# Side-chain preferences of a minibinder against a DUF1857-domain-containing protein

The target is a DUF1857-domain-containing protein from leotiomyceta: MVVIYTSTTVPINSSNDTDPLTSADFWKVLEHKCRNPVAFVKPITACRIIREEHDDQTGQLTSLTRAVTLNGEEAEIEEVAVLKKPVMVSFTIPSTGTLITNILSRGAEEADIYMVSTYEWHHPDVEEGSDEHEMLTDYYWKMSSETVKHTVDIAKQLSREGKIANL

The starting design is an 84-residue minibinder: GLNYEAYDDETKYFIDMLINLSALSIKDKGGEEFFESSGETPVEKVVKIVKKVHRKLQFYPVKFDEEEKEELAEIAIEKWKEQN

This is the structural model for those sequences.
Amino acid sequence: MVVIYTSTTVPINSSNDTDPLTSADFWKVLEHKCRNPVAFVKPITACRIIREEHDDQTGQLTSLTRAVTLNGEEAEIEEVAVLKKPVMVSFTIPSTGTLITNILSRGAEEADIYMVSTYEWHHPDVEEGSDEHEMLTDYYWKMSSETVKHTVDIAKQLSREGKIANL
Amino acid sequence: GLNYEAYDDETKYFIDMLINLSALSIKDKGGEEFFESSGETPVEKVVKIVKKVHRKLQFYPVKFDEEEKEELAEIAIEKWKEQN
Repeated sequence: MVVIYTSTTVPINSSNDTDPLTSADFWKVLEHKCRNPVAFVKPITACRIIREEHDDQTGQLTSLTRAVTLNGEEAEIEEVAVLKKPVMVSFTIPSTGTLITNILSRGAEEADIYMVSTYEWHHPDVEEGSDEHEMLTDYYWKMSSETVKHTVDIAKQLSREGKIANL
Repeated sequence: GLNYEAYDDETKYFIDMLINLSALSIKDKGGEEFFESSGETPVEKVVKIVKKVHRKLQFYPVKFDEEEKEELAEIAIEKWKEQN
């Protein structure tokens, strides 16, 4: 049995951007993605919100439980998102032990911001050091990088279209 | 039916991964012993493998009907035979 870990970092802004995203705007996108993953996560084809929890004093969303379907299949997968505004969202899939984080990370300057994600995949039927273990590891590195880039690309498109304020 | 040549390069990569991982799973389950062990046909056994591997490759949203899954299973069996 194996557990596969990957991580990736994608810059949110380029030095050539004339209208860079702020940290606050990107956080709004990450929170929106928690409720509306279909537009961001290609294999997710449907999402139903089971419950939300909010901080009693601030009103901020702190936890969200959702049921998602993958690839048009009928079976739902329960996911729990924990939001630690303005820094991190973690997603767990209790049935498999999957853990995914989306981290809004700062560099040296205020506009120097990154989306960092970590992934933890559990495959109890895969043998450590096998060819399957190696091939899945390569697959997850590739797909995690592409998924995070896609999220940043969508956030930048929403910004160019003036849609972030309405999230 | 499965029309591999009609897919774009990204989808072909996914299909190739699905076939290769399914063939490796046949090997890891004991190869010929795996096929000898129950009343199911080889294709029926490998369709179950294809479905499980498909779930592992969940980042790419490609759907297959039952005929296509059987074709993928047949291809995975042939791939395993080539490597065995």

The site centers on a target helix that begins with acidic Asp131 and Glu132 and continues through the largely nonpolar Met135, Leu136, Tyr139, Tyr140 and Met143. Nearby target strands supply Tyr119, Trp121 and His123, and loops around Lys42 and Asn71 complete the surface. The binder meets it with helix 1, the end of helix 3 and the loop that follows.

All structures and effects on binding described here are computed, not measured. Each mutant is made from, and compared with, the best design so far, called the incumbent.

## 1. L24F

Leu24, on binder helix 1, rests against target Asp131, Glu132 and Met135. With phenylalanine in its place, the design ranks about the same, and leucine stays. The ring reaches the same residues, so its extra bulk appears to add little. Elsewhere, binder Tyr60 gains a hydrogen bond to target Glu146.

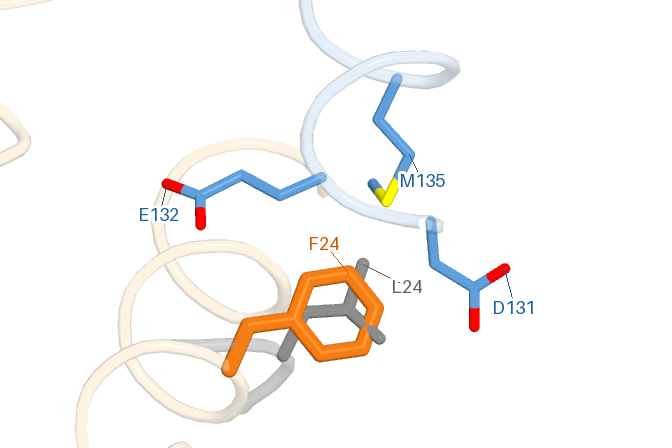
L24F, with the old side chain in gray, the new one in orange, and target Asp131, Glu132 and Met135 in blue. These views use one predicted model apiece and draw its polar contacts as dashes; some don't hold up in repeat predictions, and the text doesn't count them.

## 2. L24M

Flexible methionine replaces the same leucine beside target Asp131, Glu132 and Met135. Predicted affinity is essentially unchanged, and the incumbent stands. Methionine loses Glu132, and binder Gln58 parts from target Trp121, but neither contact seems critical here.

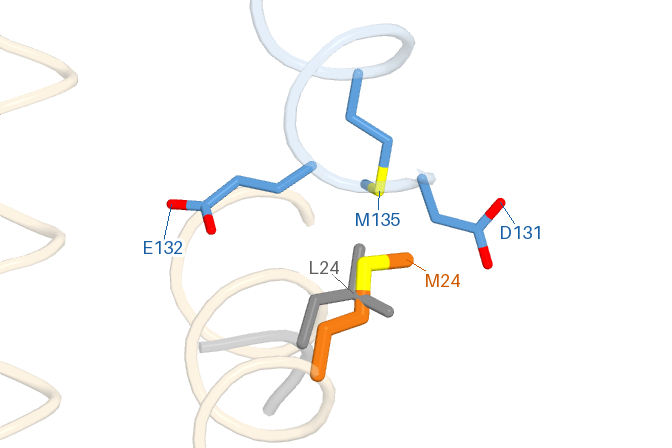
L24M beside target Asp131, Glu132 and Met135.

## 3. Q58R

Gln58, in the binder loop, lies against target Leu70 and Trp121. The calculation neither favors nor disfavors arginine, so glutamine remains. Arginine keeps only the Leu70 contact, suggesting that a longer, positive side chain is tolerated without being useful.

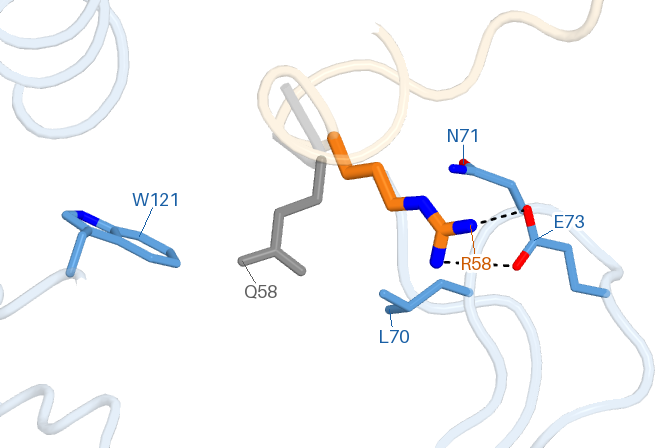
Q58R with target Leu70, Asn71, Glu73 and Trp121.

## 4. L21N

On binder helix 1, Leu21 contacts target Glu132, Met135 and Leu136. The asparagine mutant ranks level with the incumbent and is not adopted. Asparagine touches only Met135, so in this background a small, neutral side chain apparently suffices.

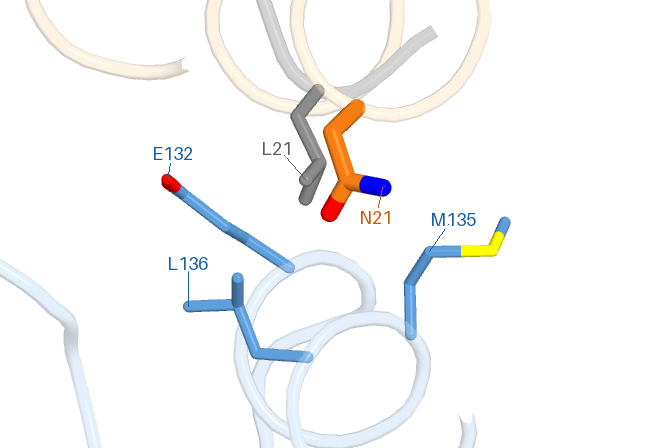
L21N facing target Glu132, Met135 and Leu136.

## 5. L57Y

Binder loop residue Leu57, which leans on target Tyr139, becomes tyrosine. The mutant is a poorer predicted binder and is set aside. It cannot be placed reliably on the target, leaving its contacts unknown. The larger ring may fit badly where the loop leaves helix 3.

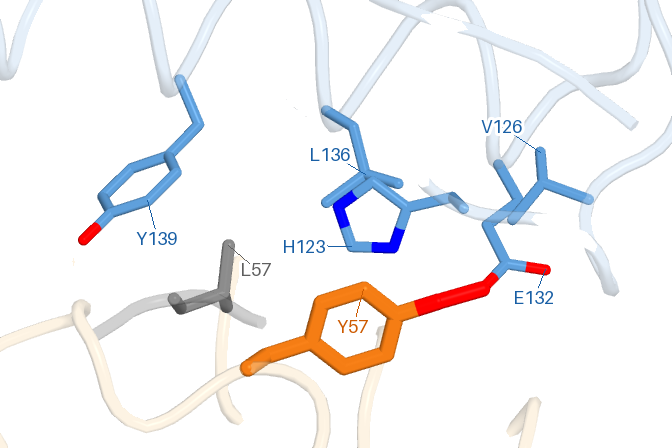
L57Y among target His123, Val126, Glu132, Leu136 and Tyr139.

## 6. L24G

Glycine removes the side chain with which binder Leu24 meets target Asp131, Glu132 and Met135. The ranking hardly moves, and leucine is retained. Glycine only grazes Asp131. Binder Gln58 gains backbone hydrogen bonds to target Asn71 and Tyr139, and binder Tyr60 meets Tyr139 as binder Met17 leaves it. Binder Lys56 loses its backbone hydrogen bond to target Tyr140. These shifts may offset one another, but position 24 seems to contribute little.

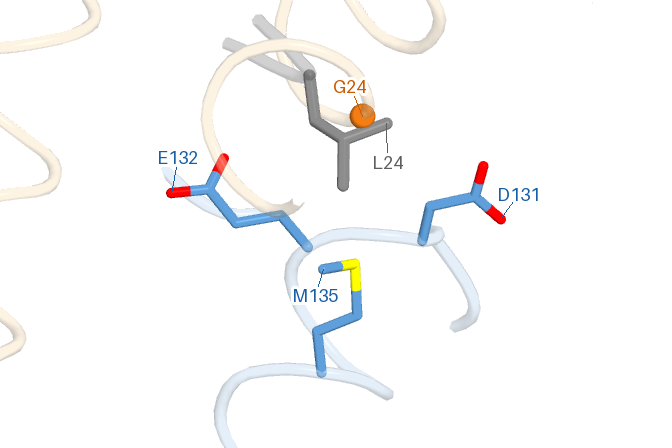
L24G next to target Asp131, Glu132 and Met135.

## 7. D28E

Asp28 of binder helix 1 sits near target Glu132, another negative residue. Lengthening it to glutamate leaves predicted affinity about where it was, and the incumbent holds. The like charges remain close, which may explain the tie. Binder Tyr60 gains a backbone hydrogen bond to target Tyr139, while binder Gln58 loses target Trp121.

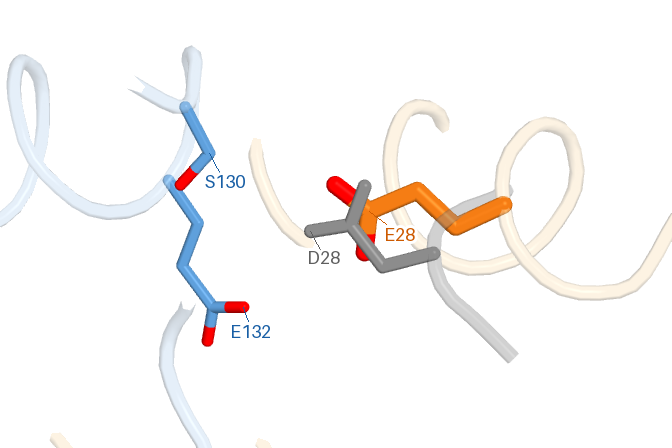
D28E near target Ser130 and Glu132.

## 8. L21F+F59L

Binder Leu21, against target Glu132, Met135 and Leu136, becomes phenylalanine, while binder Phe59 becomes leucine. Phe59 reaches from the loop to target Tyr119, Trp121, Tyr139, Tyr140 and Met143, with a backbone hydrogen bond to Tyr139. The double mutant ranks better and becomes the incumbent.

Phe21 keeps the old partners, whereas Leu59 touches just Trp121 and Met143. Binder Asn20 leaves target Met135, and binder Lys56 loses its bond to target Tyr140. These thinner contacts do not explain the gain, and this comparison alone credits neither mutation.

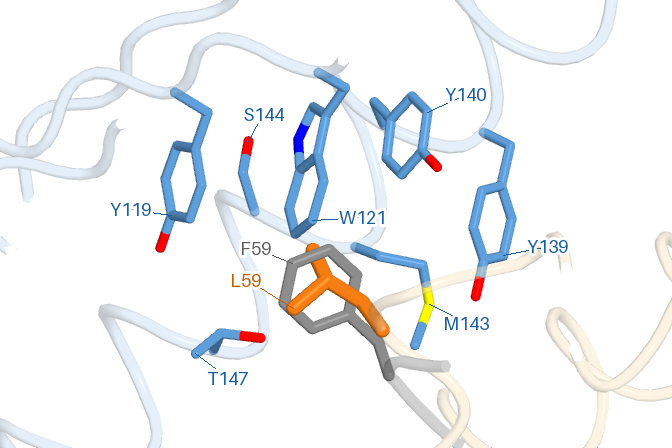
F59L among target Tyr119, Trp121, Tyr139, Tyr140 and Met143.

## 9. F21R

Arginine replaces binder Phe21, which covers target Glu132, Met135 and Leu136. Predicted affinity decreases sharply, and the mutation is dropped. No dependable binding mode emerges. Although Glu132 offers an opposite charge, burying arginine against methionine and leucine is probably too costly.

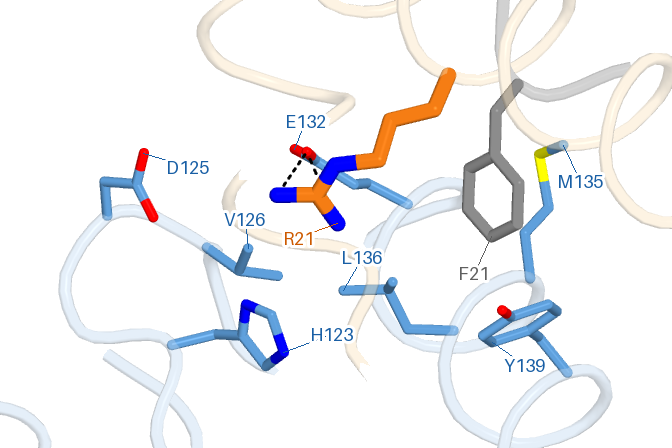
F21R with nearby target residues, including Glu132, Met135, Leu136 and Tyr139.

## 10. R55N+L59D

Arg55 on binder helix 3, salt-bridged to target Glu73, becomes asparagine, and binder Leu59, against target Trp121 and Met143, becomes aspartate. The calculation strongly disfavors the pair, and neither is kept. The modelled complex is too uncertain to assign contacts. Losing the bridge, placing a carboxylate in a nonpolar pocket, or both could be responsible.

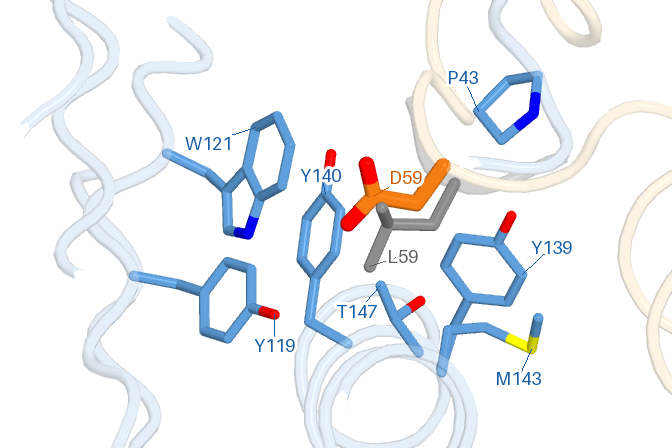
L59D with target Tyr119, Trp121, Tyr139, Tyr140 and Met143.

## 11. F21L

Binder Phe21, lying on target Glu132, Met135 and Leu136, returns to leucine. This mutant ranks far better and takes over as incumbent. Leu21 contacts Glu132 and Met135. Binder Lys56 regains its backbone hydrogen bond to target Tyr140, and binder Gln58 meets Tyr140 and forms a backbone hydrogen bond with target Tyr139. Binder Pro61 loses target Lys42.

Leucine may let the binder seat better than the bulkier ring does. Only F59L now separates the design from the start, which identifies it as the useful half of mutant 8.

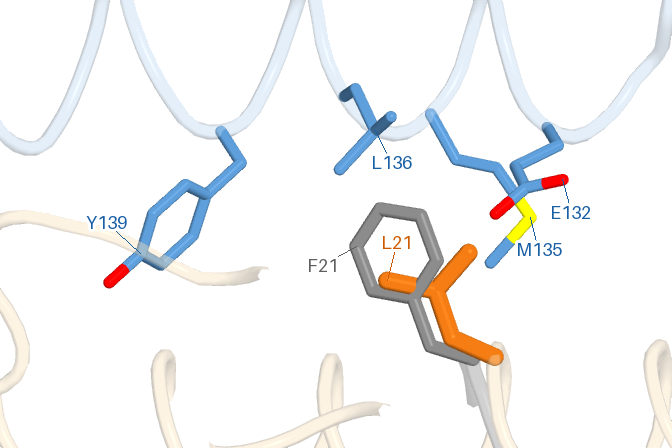
F21L beside target Glu132, Met135, Leu136 and Tyr139.

## 12. Q58E

Binder Gln58 now touches target Trp121 and Tyr140 and has a backbone hydrogen bond to Tyr139. Glutamate makes a much poorer predicted binder, so glutamine stays. All those contacts persist, and binder Leu57 adds a backbone hydrogen bond to Tyr139, so contacts do not explain the loss. Charge might, since a carboxylate is costly to strip of water and the site is already acidic.

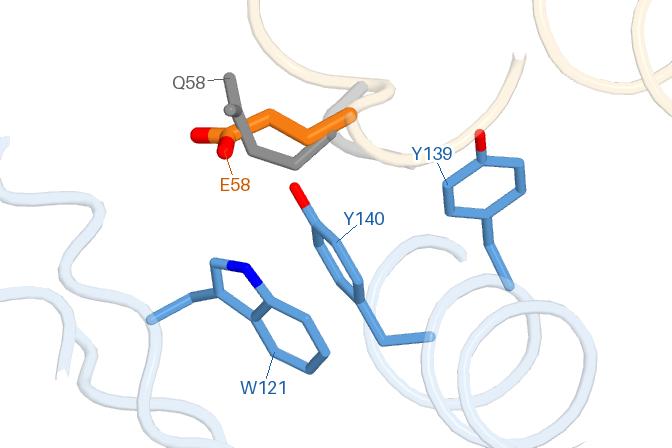
Q58E against target Trp121, Tyr139 and Tyr140.

## 13. L59H

Histidine replaces binder Leu59, now nestled against target Trp121, Met143 and Ser144. The mutant ranks far worse and is discarded. Histidine retains Trp121 and Met143, but binder Glu10, Phe14 and Gln58 lose target Met143, Tyr139 and Trp121, respectively, while some new contacts form elsewhere. A polar ring probably suits this pocket less well than an aliphatic group.

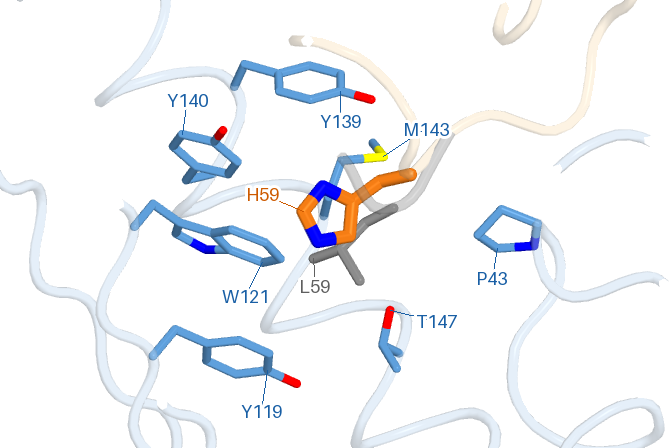
L59H among target Tyr119, Trp121, Tyr139, Tyr140 and Met143.

## 14. L21E

Binder Leu21, in contact with target Glu132 and Met135, becomes glutamate. Predicted affinity decreases steeply, and the incumbent stands. Glutamate reaches the same residues but brings its negative charge close to Glu132. Since asparagine is tolerated in the starting design and arginine also fares badly, charge seems more harmful here than polarity alone.

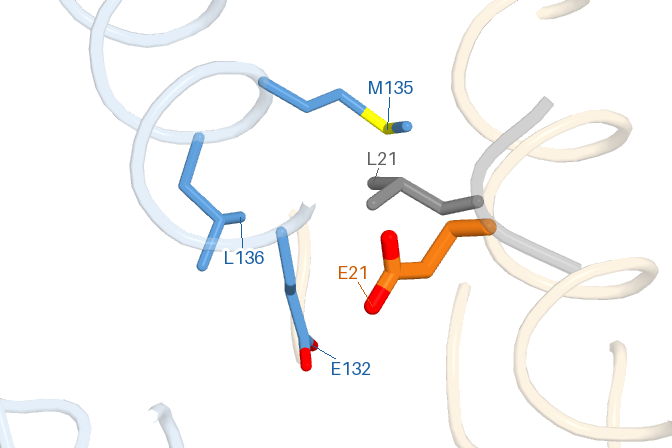
L21E facing target Glu132, Met135 and Leu136.

## 15. Y60A

Tyr60 in the binder loop rests on target Pro43. Trimming it to alanine is favored by the calculation, and the mutation is carried forward. Alanine only brushes target Lys42, Pro43, Asn71 and Tyr139. No substantial new contact accounts for the gain, but the loop may settle more easily without the ring.

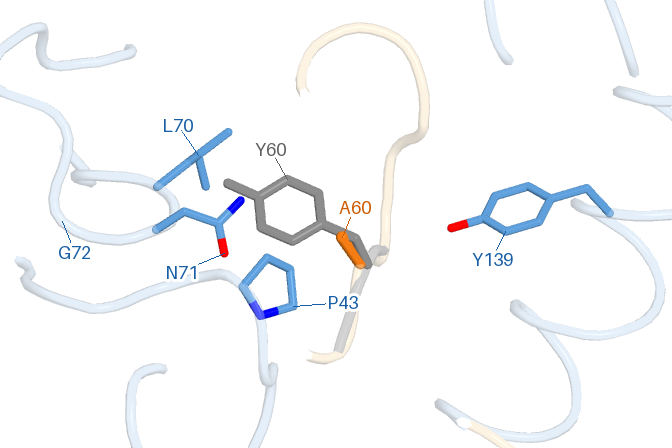
Y60A with target Pro43, Leu70, Asn71, Gly72 and Tyr139.

## 16. A60I

Isoleucine replaces binder Ala60, which skims target Lys42, Pro43, Asn71 and Tyr139. The result ranks far worse, so alanine remains. Isoleucine presses on Asn71, and binder Leu59 reaches target Tyr119. Binder Lys56 gains a salt bridge to target Asp125 but loses its backbone hydrogen bond to Tyr140. Branching close to the backbone may shift the loop unfavorably.

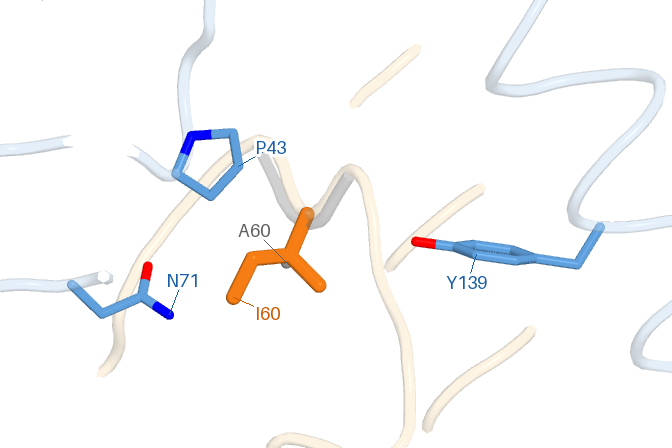
A60I beside target Pro43, Asn71 and Tyr139.

## 17. K56R+L57R

Binder Lys56 and Leu57 both become arginine. The lysine, ending helix 3, touches target His123, with a salt bridge to Glu132 and a backbone hydrogen bond to Tyr140. The leucine lies on target Tyr139. This mutant is a far poorer predicted binder and is not kept. Its placement is uncertain. Two bulky, charged groups may crowd this junction, though their effects cannot be separated.

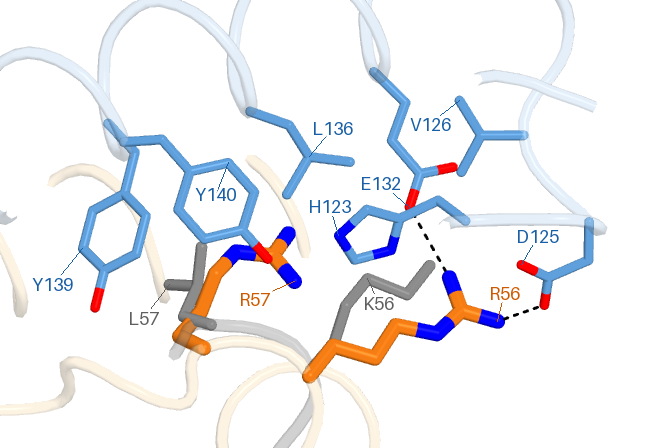
K56R+L57R with target His123, Asp125, Glu132, Tyr139 and Tyr140.

## 18. R55A+A60L

Binder Arg55, paired with target Glu73, becomes alanine, and binder Ala60, lightly touching target Lys42, Pro43, Asn71 and Tyr139, becomes leucine. The combination is heavily disfavored by the calculation, leaving the incumbent in place.

Ala55 has no stable partner, while Leu60 lies on Tyr139 and makes backbone hydrogen bonds to it and Asn71. Binder Lys56 gains a salt bridge to target Asp125, and binder Tyr13 loses target Met143. Either the missing Glu73 bridge or the altered loop could outweigh the added contacts.

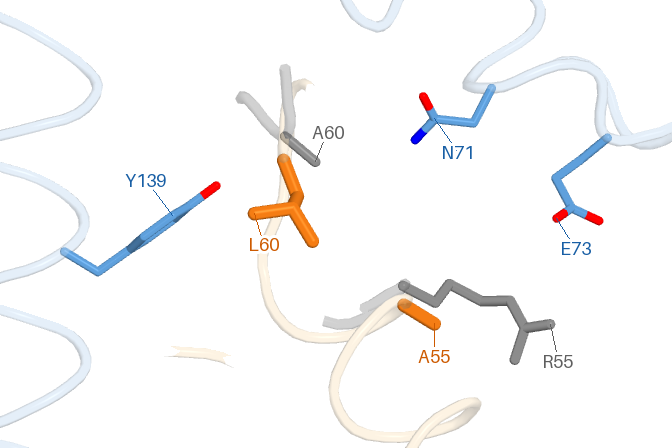
R55A+A60L near target Asn71, Glu73 and Tyr139.

## What the target asks of a binder

The best design overall is mutant 15, which carries F59L+Y60A and ranks far better than the start: GLNYEAYDDETKYFIDMLINLSALSIKDKGGEEFFESSGETPVEKVVKIVKKVHRKLQLAPVKFDEEEKEELAEIAIEKWKEQN

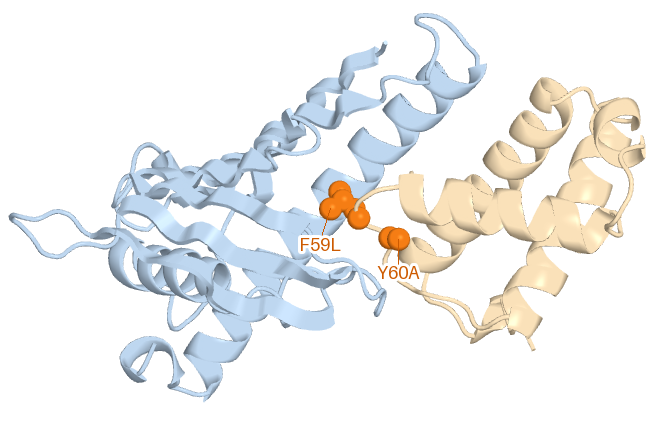
The whole final complex, with the target in pale blue, the binder in pale orange and the F59L+Y60A side chains as orange spheres.

The complex is predicted with confidence. Binder helix 1 lays Tyr13, Phe14, Met17 and Leu21 along the target surface formed by Met135, Tyr139 and Met143. At binder position 21 the predictions favor an uncharged side chain of moderate size, such as leucine, over phenylalanine or either charge. Position 24 is permissive, and aspartate and glutamate are interchangeable at 28.

Binder positions 55 to 60 form the other sensitive region. The predictions favor leucine at 59, against target Trp121 and Met143, over phenylalanine and histidine, and alanine at 60 over tyrosine and isoleucine. They prefer leucine to tyrosine at 57, and accept glutamine or arginine at 58 but not glutamate. They also support keeping binder Arg55 and Lys56 paired with target Glu73 and Glu132, although both are changed only in double mutants. Overall, the predictions favor compact nonpolar side chains flanked by salt bridges, and disfavor added bulk in the loop or charge against the target's nonpolar surface.